Nanobody design against a DUF1566 protein

The target is a DUF1566 domain-containing protein from Janthinobacterium lividum.

Target sequence: MYAGIIRGANGGPDEHLVLLDGDTDGVTWEAACAWAEAKGATLPTRAEQRLLMANLPDRFQARYYWSSEQAGPSTAWGQGFISGLQFSNHRSYEGRARAVRRFPI

Starting nanobody, numbered sequentially rather than by an antibody scheme: EVQLVESGGGLVQPGGSLRLSCVGSGRIFRLFSVGWYRQAPGQEPEFLARITPRGRINYADSVKGRFTISRDLAKSTVYLQMDYLKPEDTAVYYCNARNGPREQEAWGQGTQVTVSS

All structures and outcomes here are computed, so each verdict reflects a predicted interface and not a laboratory measurement.

1. Q: What happens with R50K+R98N? The binder's R50, in CDR2, packs on target Y93. Its R98, in CDR3, packs on and hydrogen-bonds to the same tyrosine, but lies near the like charge of target R63. A: The variant scores below the starting design, which remains the current lead. No reliable pose emerges. Disturbing two contacts with Y93 at once may be the cause, but the replacements cannot be judged separately.

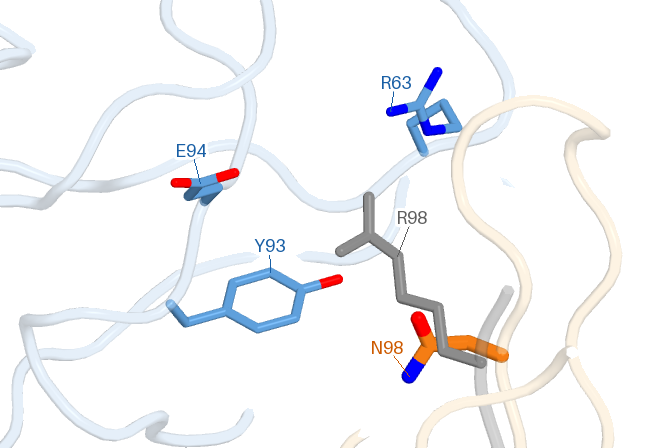
R98N near target R63, Y93 and E94, with the old side chain in gray, the new one in orange and target residues in blue. Here and below, any dashes link polar atoms that lie close in one sampled model; the text follows the consensus of the predictions, so the two can differ.

2. Q: The binder's N58, in CDR2, packs on target H90 and hydrogen-bonds to target S92. How does N58D fare? A: Predicted binding is improved, and this variant becomes the current lead. D58 keeps both contacts, and the binder's framework Y37 gains packing on target N89. Aspartate has nearly the shape of asparagine, and its charged carboxylate may accept the serine's hydrogen bond more strongly.

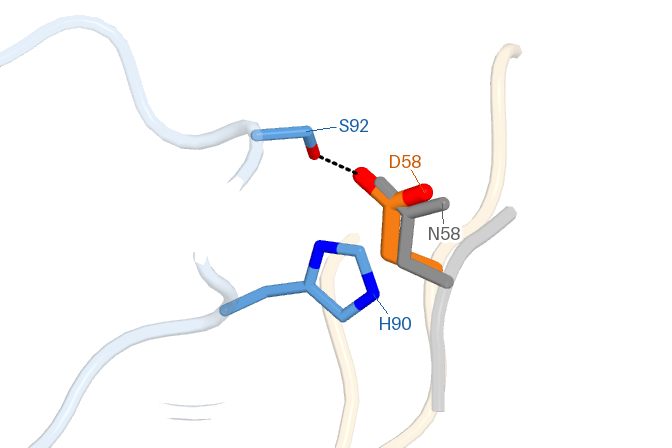
N58D with target H90 and S92.

3. Q: What if two CDR2 arginines change together, as R50F+R56D? R50 lies against target Y93, while R56 only grazes target S92. A: The variant scores far below the current lead and cannot be placed on the target with confidence. Losing two positive charges and adding an acid near the binder's D58 may upset this loop, though either replacement could be responsible.

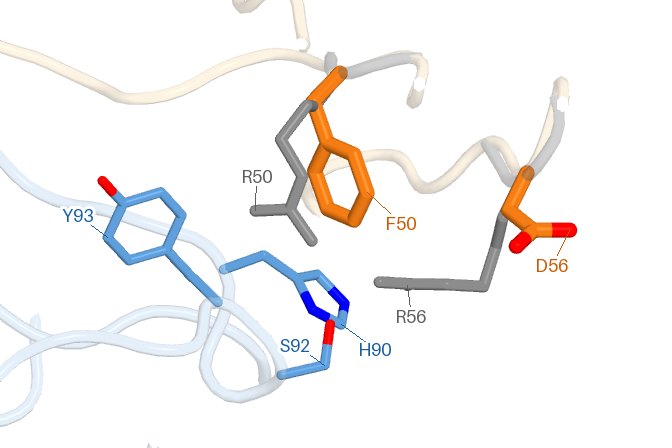
R50F+R56D with target H90, S92 and Y93.

4. Q: The binder's Q104, in CDR3, makes no lasting contact with the target. Does Q104G matter? A: Predicted binding is much weaker, so the current lead stands. G104 just brushes target R63, and the binder's P101 gains a backbone hydrogen bond to that arginine. The binder's E103 loses its packing and salt bridge with R63, and Y37 no longer packs on target N89. Glycine probably lets the loop rearrange in a way that suits this particular CDR3 sequence poorly.

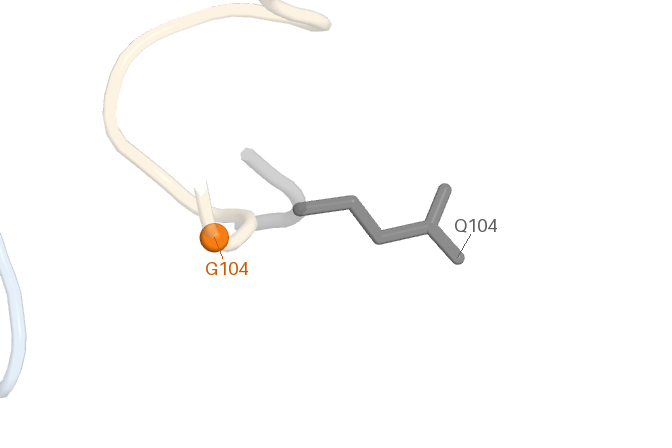
Q104G, with no target residue near enough to be drawn.

5. Q: Its CDR3 neighbor E105 also lacks a steady target contact. What does E105V do? A: The replacement is predicted to be very damaging, and the model finds no dependable pose. No lost contact explains this. A branched, nonpolar valine may alter the shape of the loop's base.

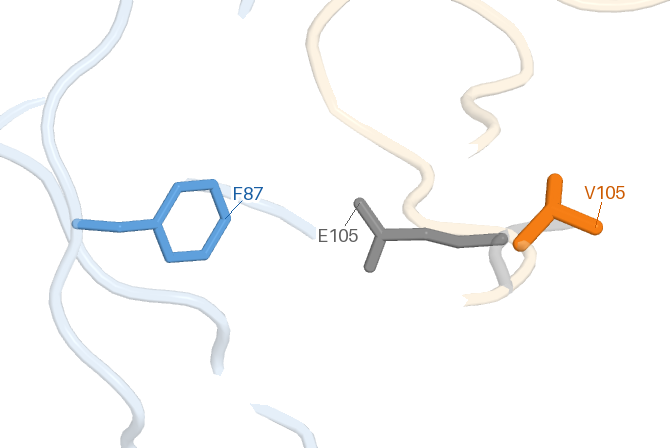
E105V with target F87.

6. Q: Can the large ring of R50W stand in for the binder arginine that packs on target Y93? A: The variant is inferior to the current lead by the score. W50 still packs on Y93, so touching the tyrosine is evidently not enough. Arginine's charge, flexibility or hydrogen-bond donors probably contribute something that tryptophan cannot.

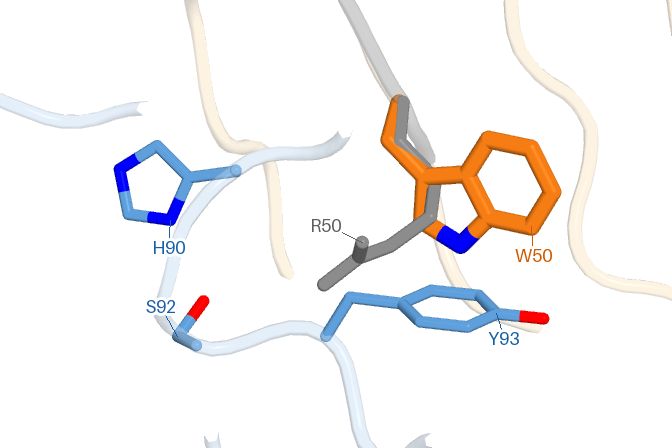
R50W with target H90, S92 and Y93.

7. Q: What about R50F+Y59G in CDR2? R50 rests on target Y93, and Y59 lightly touches target S74 and H90. A: This pair scores far below the current lead, with no trustworthy pose. Besides the loss of the arginine, glycine may loosen the strand that carries the binder's D58. The two effects cannot be separated here.

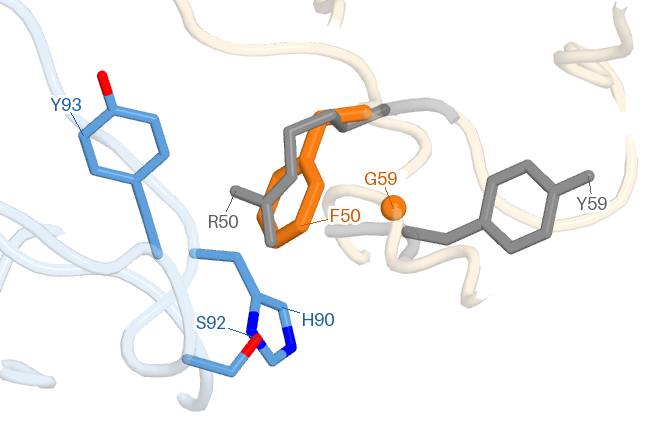
R50F+Y59G with target H90, S92 and Y93.

8. Q: How does CDR3 respond to R98S+Q104G? R98 packs on and hydrogen-bonds to target Y93, while Q104 has no steady partner. A: Predicted binding is stronger, and the pair enters the current lead. S98 only skims Y93, and G104 skims target A62 and R63. The binder's P101 and R102 gain backbone hydrogen bonds to R63, while E103 gives up its packing and salt bridge there. This variant differs from variant 4 only by R98S, so that replacement makes the difference when G104 is present. Removing a bulky positive side chain may let the loop settle against R63.

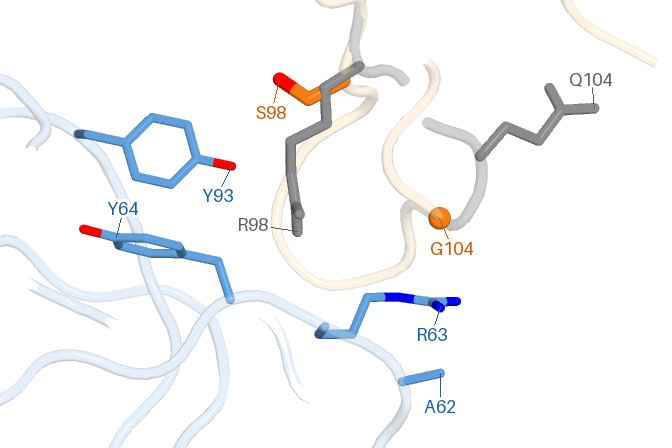
R98S+Q104G with target A62, R63, Y64 and Y93.

9. Q: The binder's R50 now hydrogen-bonds to target N89 as well as packing on Y93, and its E103 makes a backbone hydrogen bond to target R63. What follows from R50L+E103W? A: Predicted binding is reduced, and the current lead is kept. L50 has no steady target contact, and W103 hardly reaches R63. Leucine is shorter than arginine and its side chain cannot hydrogen-bond, while tryptophan may fit the loop poorly. Either could account for the drop.

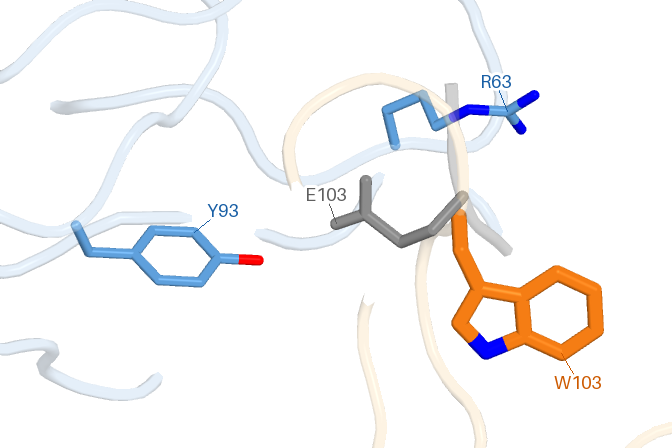
E103W with target R63 and Y93.

10. Q: What do the conservative replacements I28V+E103D bring? I28, in CDR1, has no regular target contact, and E103 bonds to target R63 through its backbone. A: The pair is predicted to be advantageous and is carried forward. V28 stays out of contact, while D103 packs on R63 and hydrogen-bonds to the backbone of target Y64. The binder's E105 gains packing on target I82, and R102 loses its backbone bond to R63. The shorter acid seems the likelier contributor, but neither replacement is tested alone.

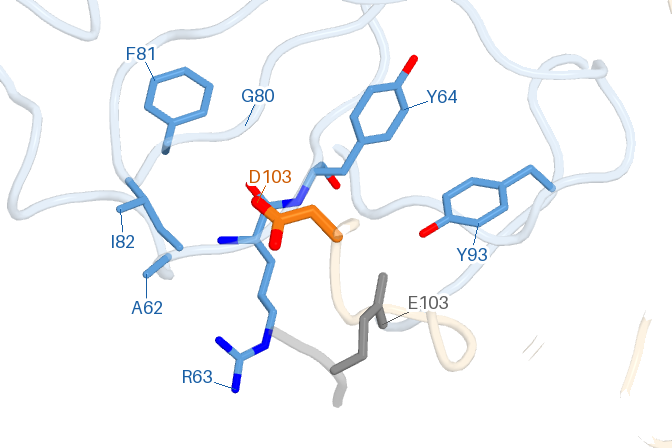
E103D with target A62, R63, Y64, I82 and their neighbors.

11. Q: Does CDR2 accept R50I+Y59H? R50 packs on target Y93, and Y59 sits at the fringe of target S74 and H90. A: The variant is far inferior by the score, and its pose is uncertain. Isoleucine lacks arginine's reach and charge, which would fit the earlier losses at position 50, though histidine may share the blame.

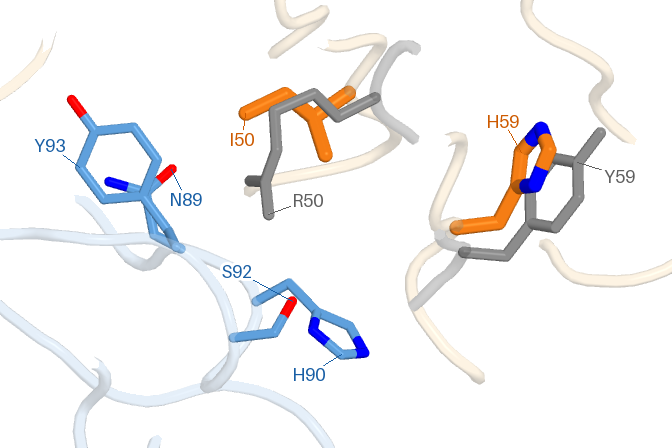
R50I+Y59H with target N89, H90, S92 and Y93.

12. Q: In the current lead, the binder's R56 hydrogen-bonds to target S92 and its P101, in CDR3, packs on target R96. What is the effect of R56Y+P101L? A: Predicted binding is much weaker, and no convincing pose is found. Tyrosine may not reproduce the bond to S92, and leucine removes proline's restraint on the backbone. Either or both could matter.

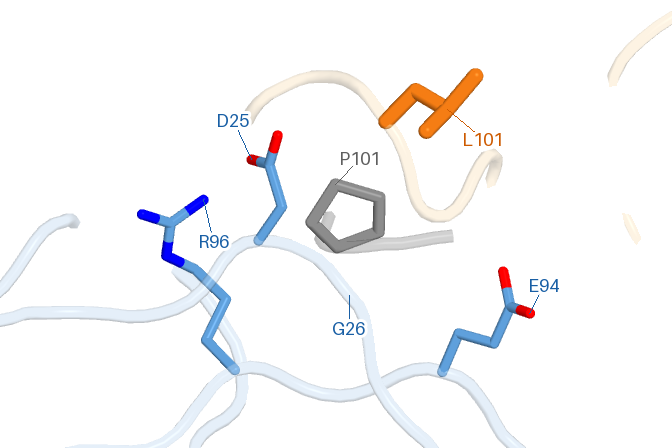
P101L with target D25, G26, E94 and R96.

13. Q: What happens with Y59F alone, which removes the hydroxyl from a binder residue that only brushes target S74 and H90? A: Predicted binding is essentially unchanged, and the current lead keeps Y59. F59 makes the same faint contacts, suggesting that the hydroxyl adds little.

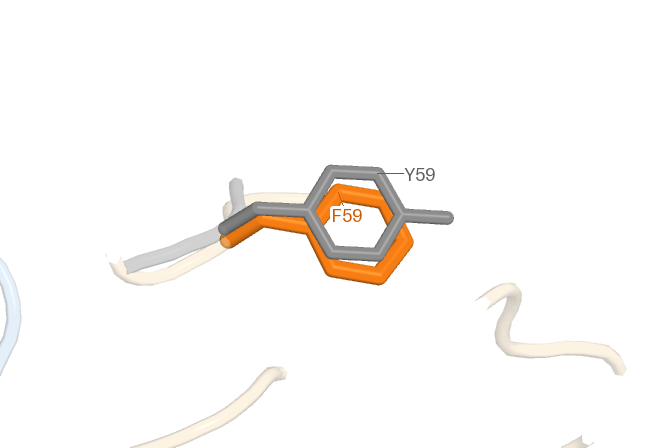
Y59F, with no target residue close enough to show.

14. Q: How does P101R fare, changing only the binder proline that packs on target R96? A: It scores below the current lead. R101 merely grazes target R63, and the binder's E105 loses its packing on target I82. Proline may hold CDR3 in a useful shape, and a positive charge is probably unwelcome near the target's arginines.

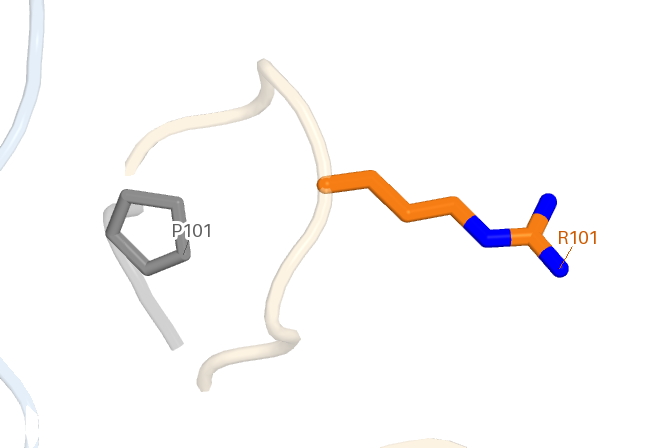
P101R, with no target residue within drawing range.

15. Q: The binder's R102, in CDR3, makes only glancing contact with target R63. What does reversing its charge with R102E do? A: Predicted binding is greatly reduced, and the current lead stays. E102 touches R63 just as lightly and forms no salt bridge, so the contacts do not explain the loss. Another acid close to the binder's D103 and E105 may disturb the loop.

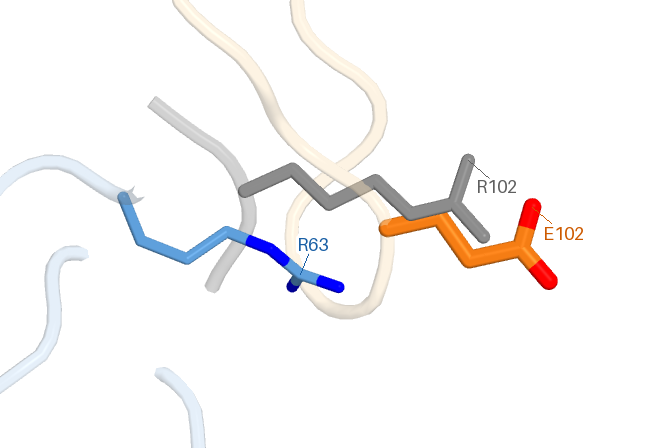
R102E with target R63.

16. Q: What comes of R50F+Y59S, again replacing the binder arginine on target Y93 and the tyrosine bordering target S74 and H90? A: The variant scores far below the current lead. F50 packs on H90 instead of Y93, while S59 keeps the same marginal contacts. The ring apparently cannot do arginine's job, although phenylalanine is never tested alone and losing the ring at 59 may also cost something.

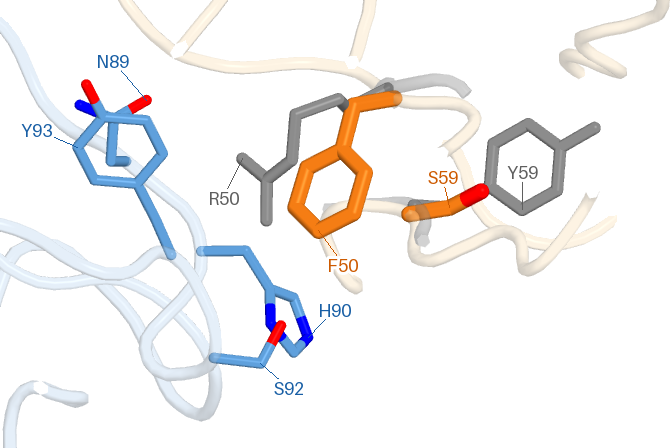
R50F+Y59S with target N89, H90, S92 and Y93.

17. Q: The binder's S98 scarcely touches target Y93, while D103 packs on target R63 and bonds to the backbone of target Y64. How does S98L+D103E compare? A: It is superior by the score and becomes the current lead. The pose shifts, and L98 packs on target Y64, F87 and Y93, while E103 only brushes R63. The binder gains hydrogen bonds from Y37 to the backbone of target S88 and from N99 to R63, and E105 packs on F87. Its E44 loses packing on target Q86, and P45 loses both its packing on F87 and its backbone bond with S88. Leucine filling the space among three aromatic rings is a plausible reason for the gain, though it is not isolated from D103E.

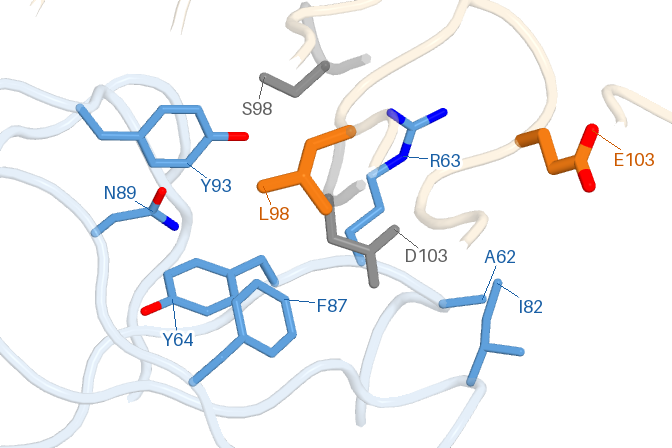
S98L+D103E with target R63, Y64, F87, Y93 and nearby residues.

18. Q: What about L98Q+G104Q? The binder's L98 sits among target Y64, F87 and Y93, and G104 passes lightly by target A62, R63 and I82. A: The pair is predicted to be highly damaging, so the current lead is retained. Q98 packs on and hydrogen-bonds to Y93 but no longer packs on the other two rings, and Q104 has no steady contact. The binder's Y37, N99 and E105 lose hydrogen bonds to target S88, R63 and S83, respectively. Its P45 regains the contacts with F87 and S88, and E44 forms a salt bridge with the target's own R50. A polar amide probably suits the aromatic patch less well than leucine, and losing glycine may also reshape the loop.

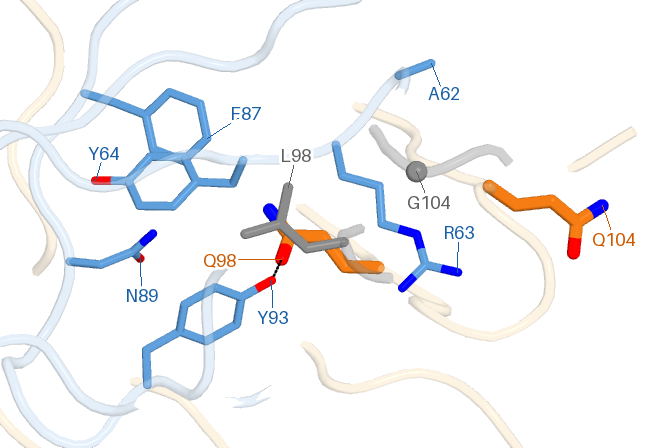
L98Q+G104Q with target R63, Y64, F87, Y93 and their neighbors.

19. Q: What does R102S do to a binder position that only skims target R63? A: The replacement is predicted to be tolerated, scoring about level with the current lead, which keeps R102. S102 has no steady target contact. Since the arginine seems dispensable here, the loss in variant 15 more likely comes from adding glutamate, although the surrounding loop has changed since then.

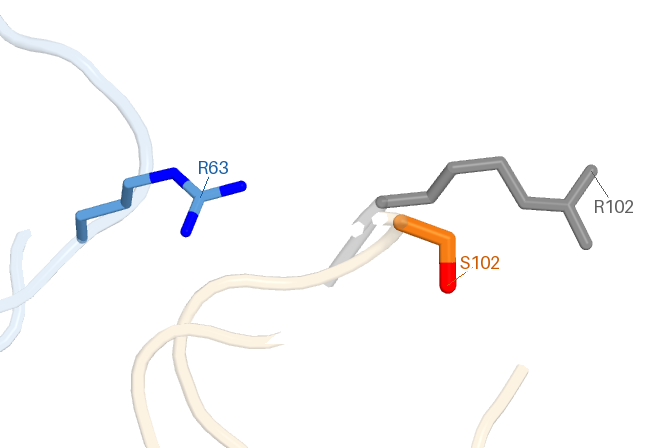
R102S with target R63.

The best design overall is variant 17, which carries I28V+N58D+R98L+Q104G relative to the start, with position 103 back at glutamate. It scores far above the starting design, and its predicted interface is confident.

Final sequence: EVQLVESGGGLVQPGGSLRLSCVGSGRVFRLFSVGWYRQAPGQEPEFLARITPRGRIDYADSVKGRFTISRDLAKSTVYLQMDYLKPEDTAVYYCNALNGPREGEAWGQGTQVTVSS

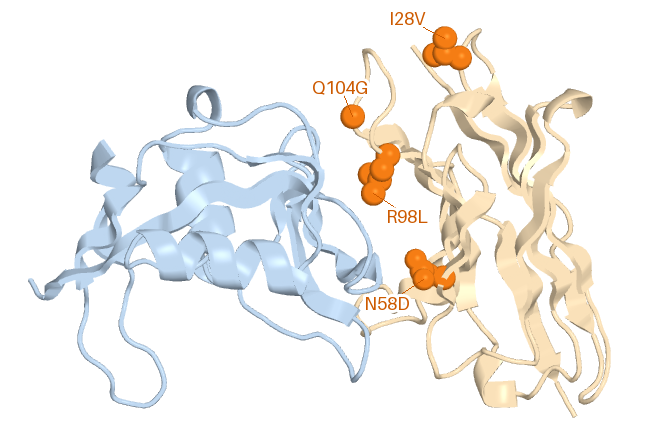
The final complex, with the target in pale blue, the binder in pale orange and side chains that differ from the start as orange spheres.

What does this target want from a binder? The predictions favor covering its strand from L85 to H90 with aromatic framework residues. The binder's Y37 and W107 pack on F87, Y37 hydrogen-bonds to S88 and N89, and F47 lies on N89 and H90. The binder's E44 adds a salt bridge to target R46. None of these framework positions is varied, so their importance rests on the modelled contacts.

In CDR2, the predictions favor arginine at 50 against target N89 and Y93, and aspartate at 58 against H90 and S92, with R56 also bonding to S92. In CDR3, they favor a nonpolar leucine at 98 among target Y64, F87 and Y93. Glycine at 104 works alongside serine or leucine at 98, but not arginine. The binder's N99 and G100 hydrogen-bond to target R63, and E105 engages target S83 and F87.

The predictions argue against replacing the binder's R50 or P101, since every variant that does so scores lower, and against glutamate at 102 or valine at 105. Y59F and R102S are tolerated, but a residue that hardly touches the target is not necessarily free to change.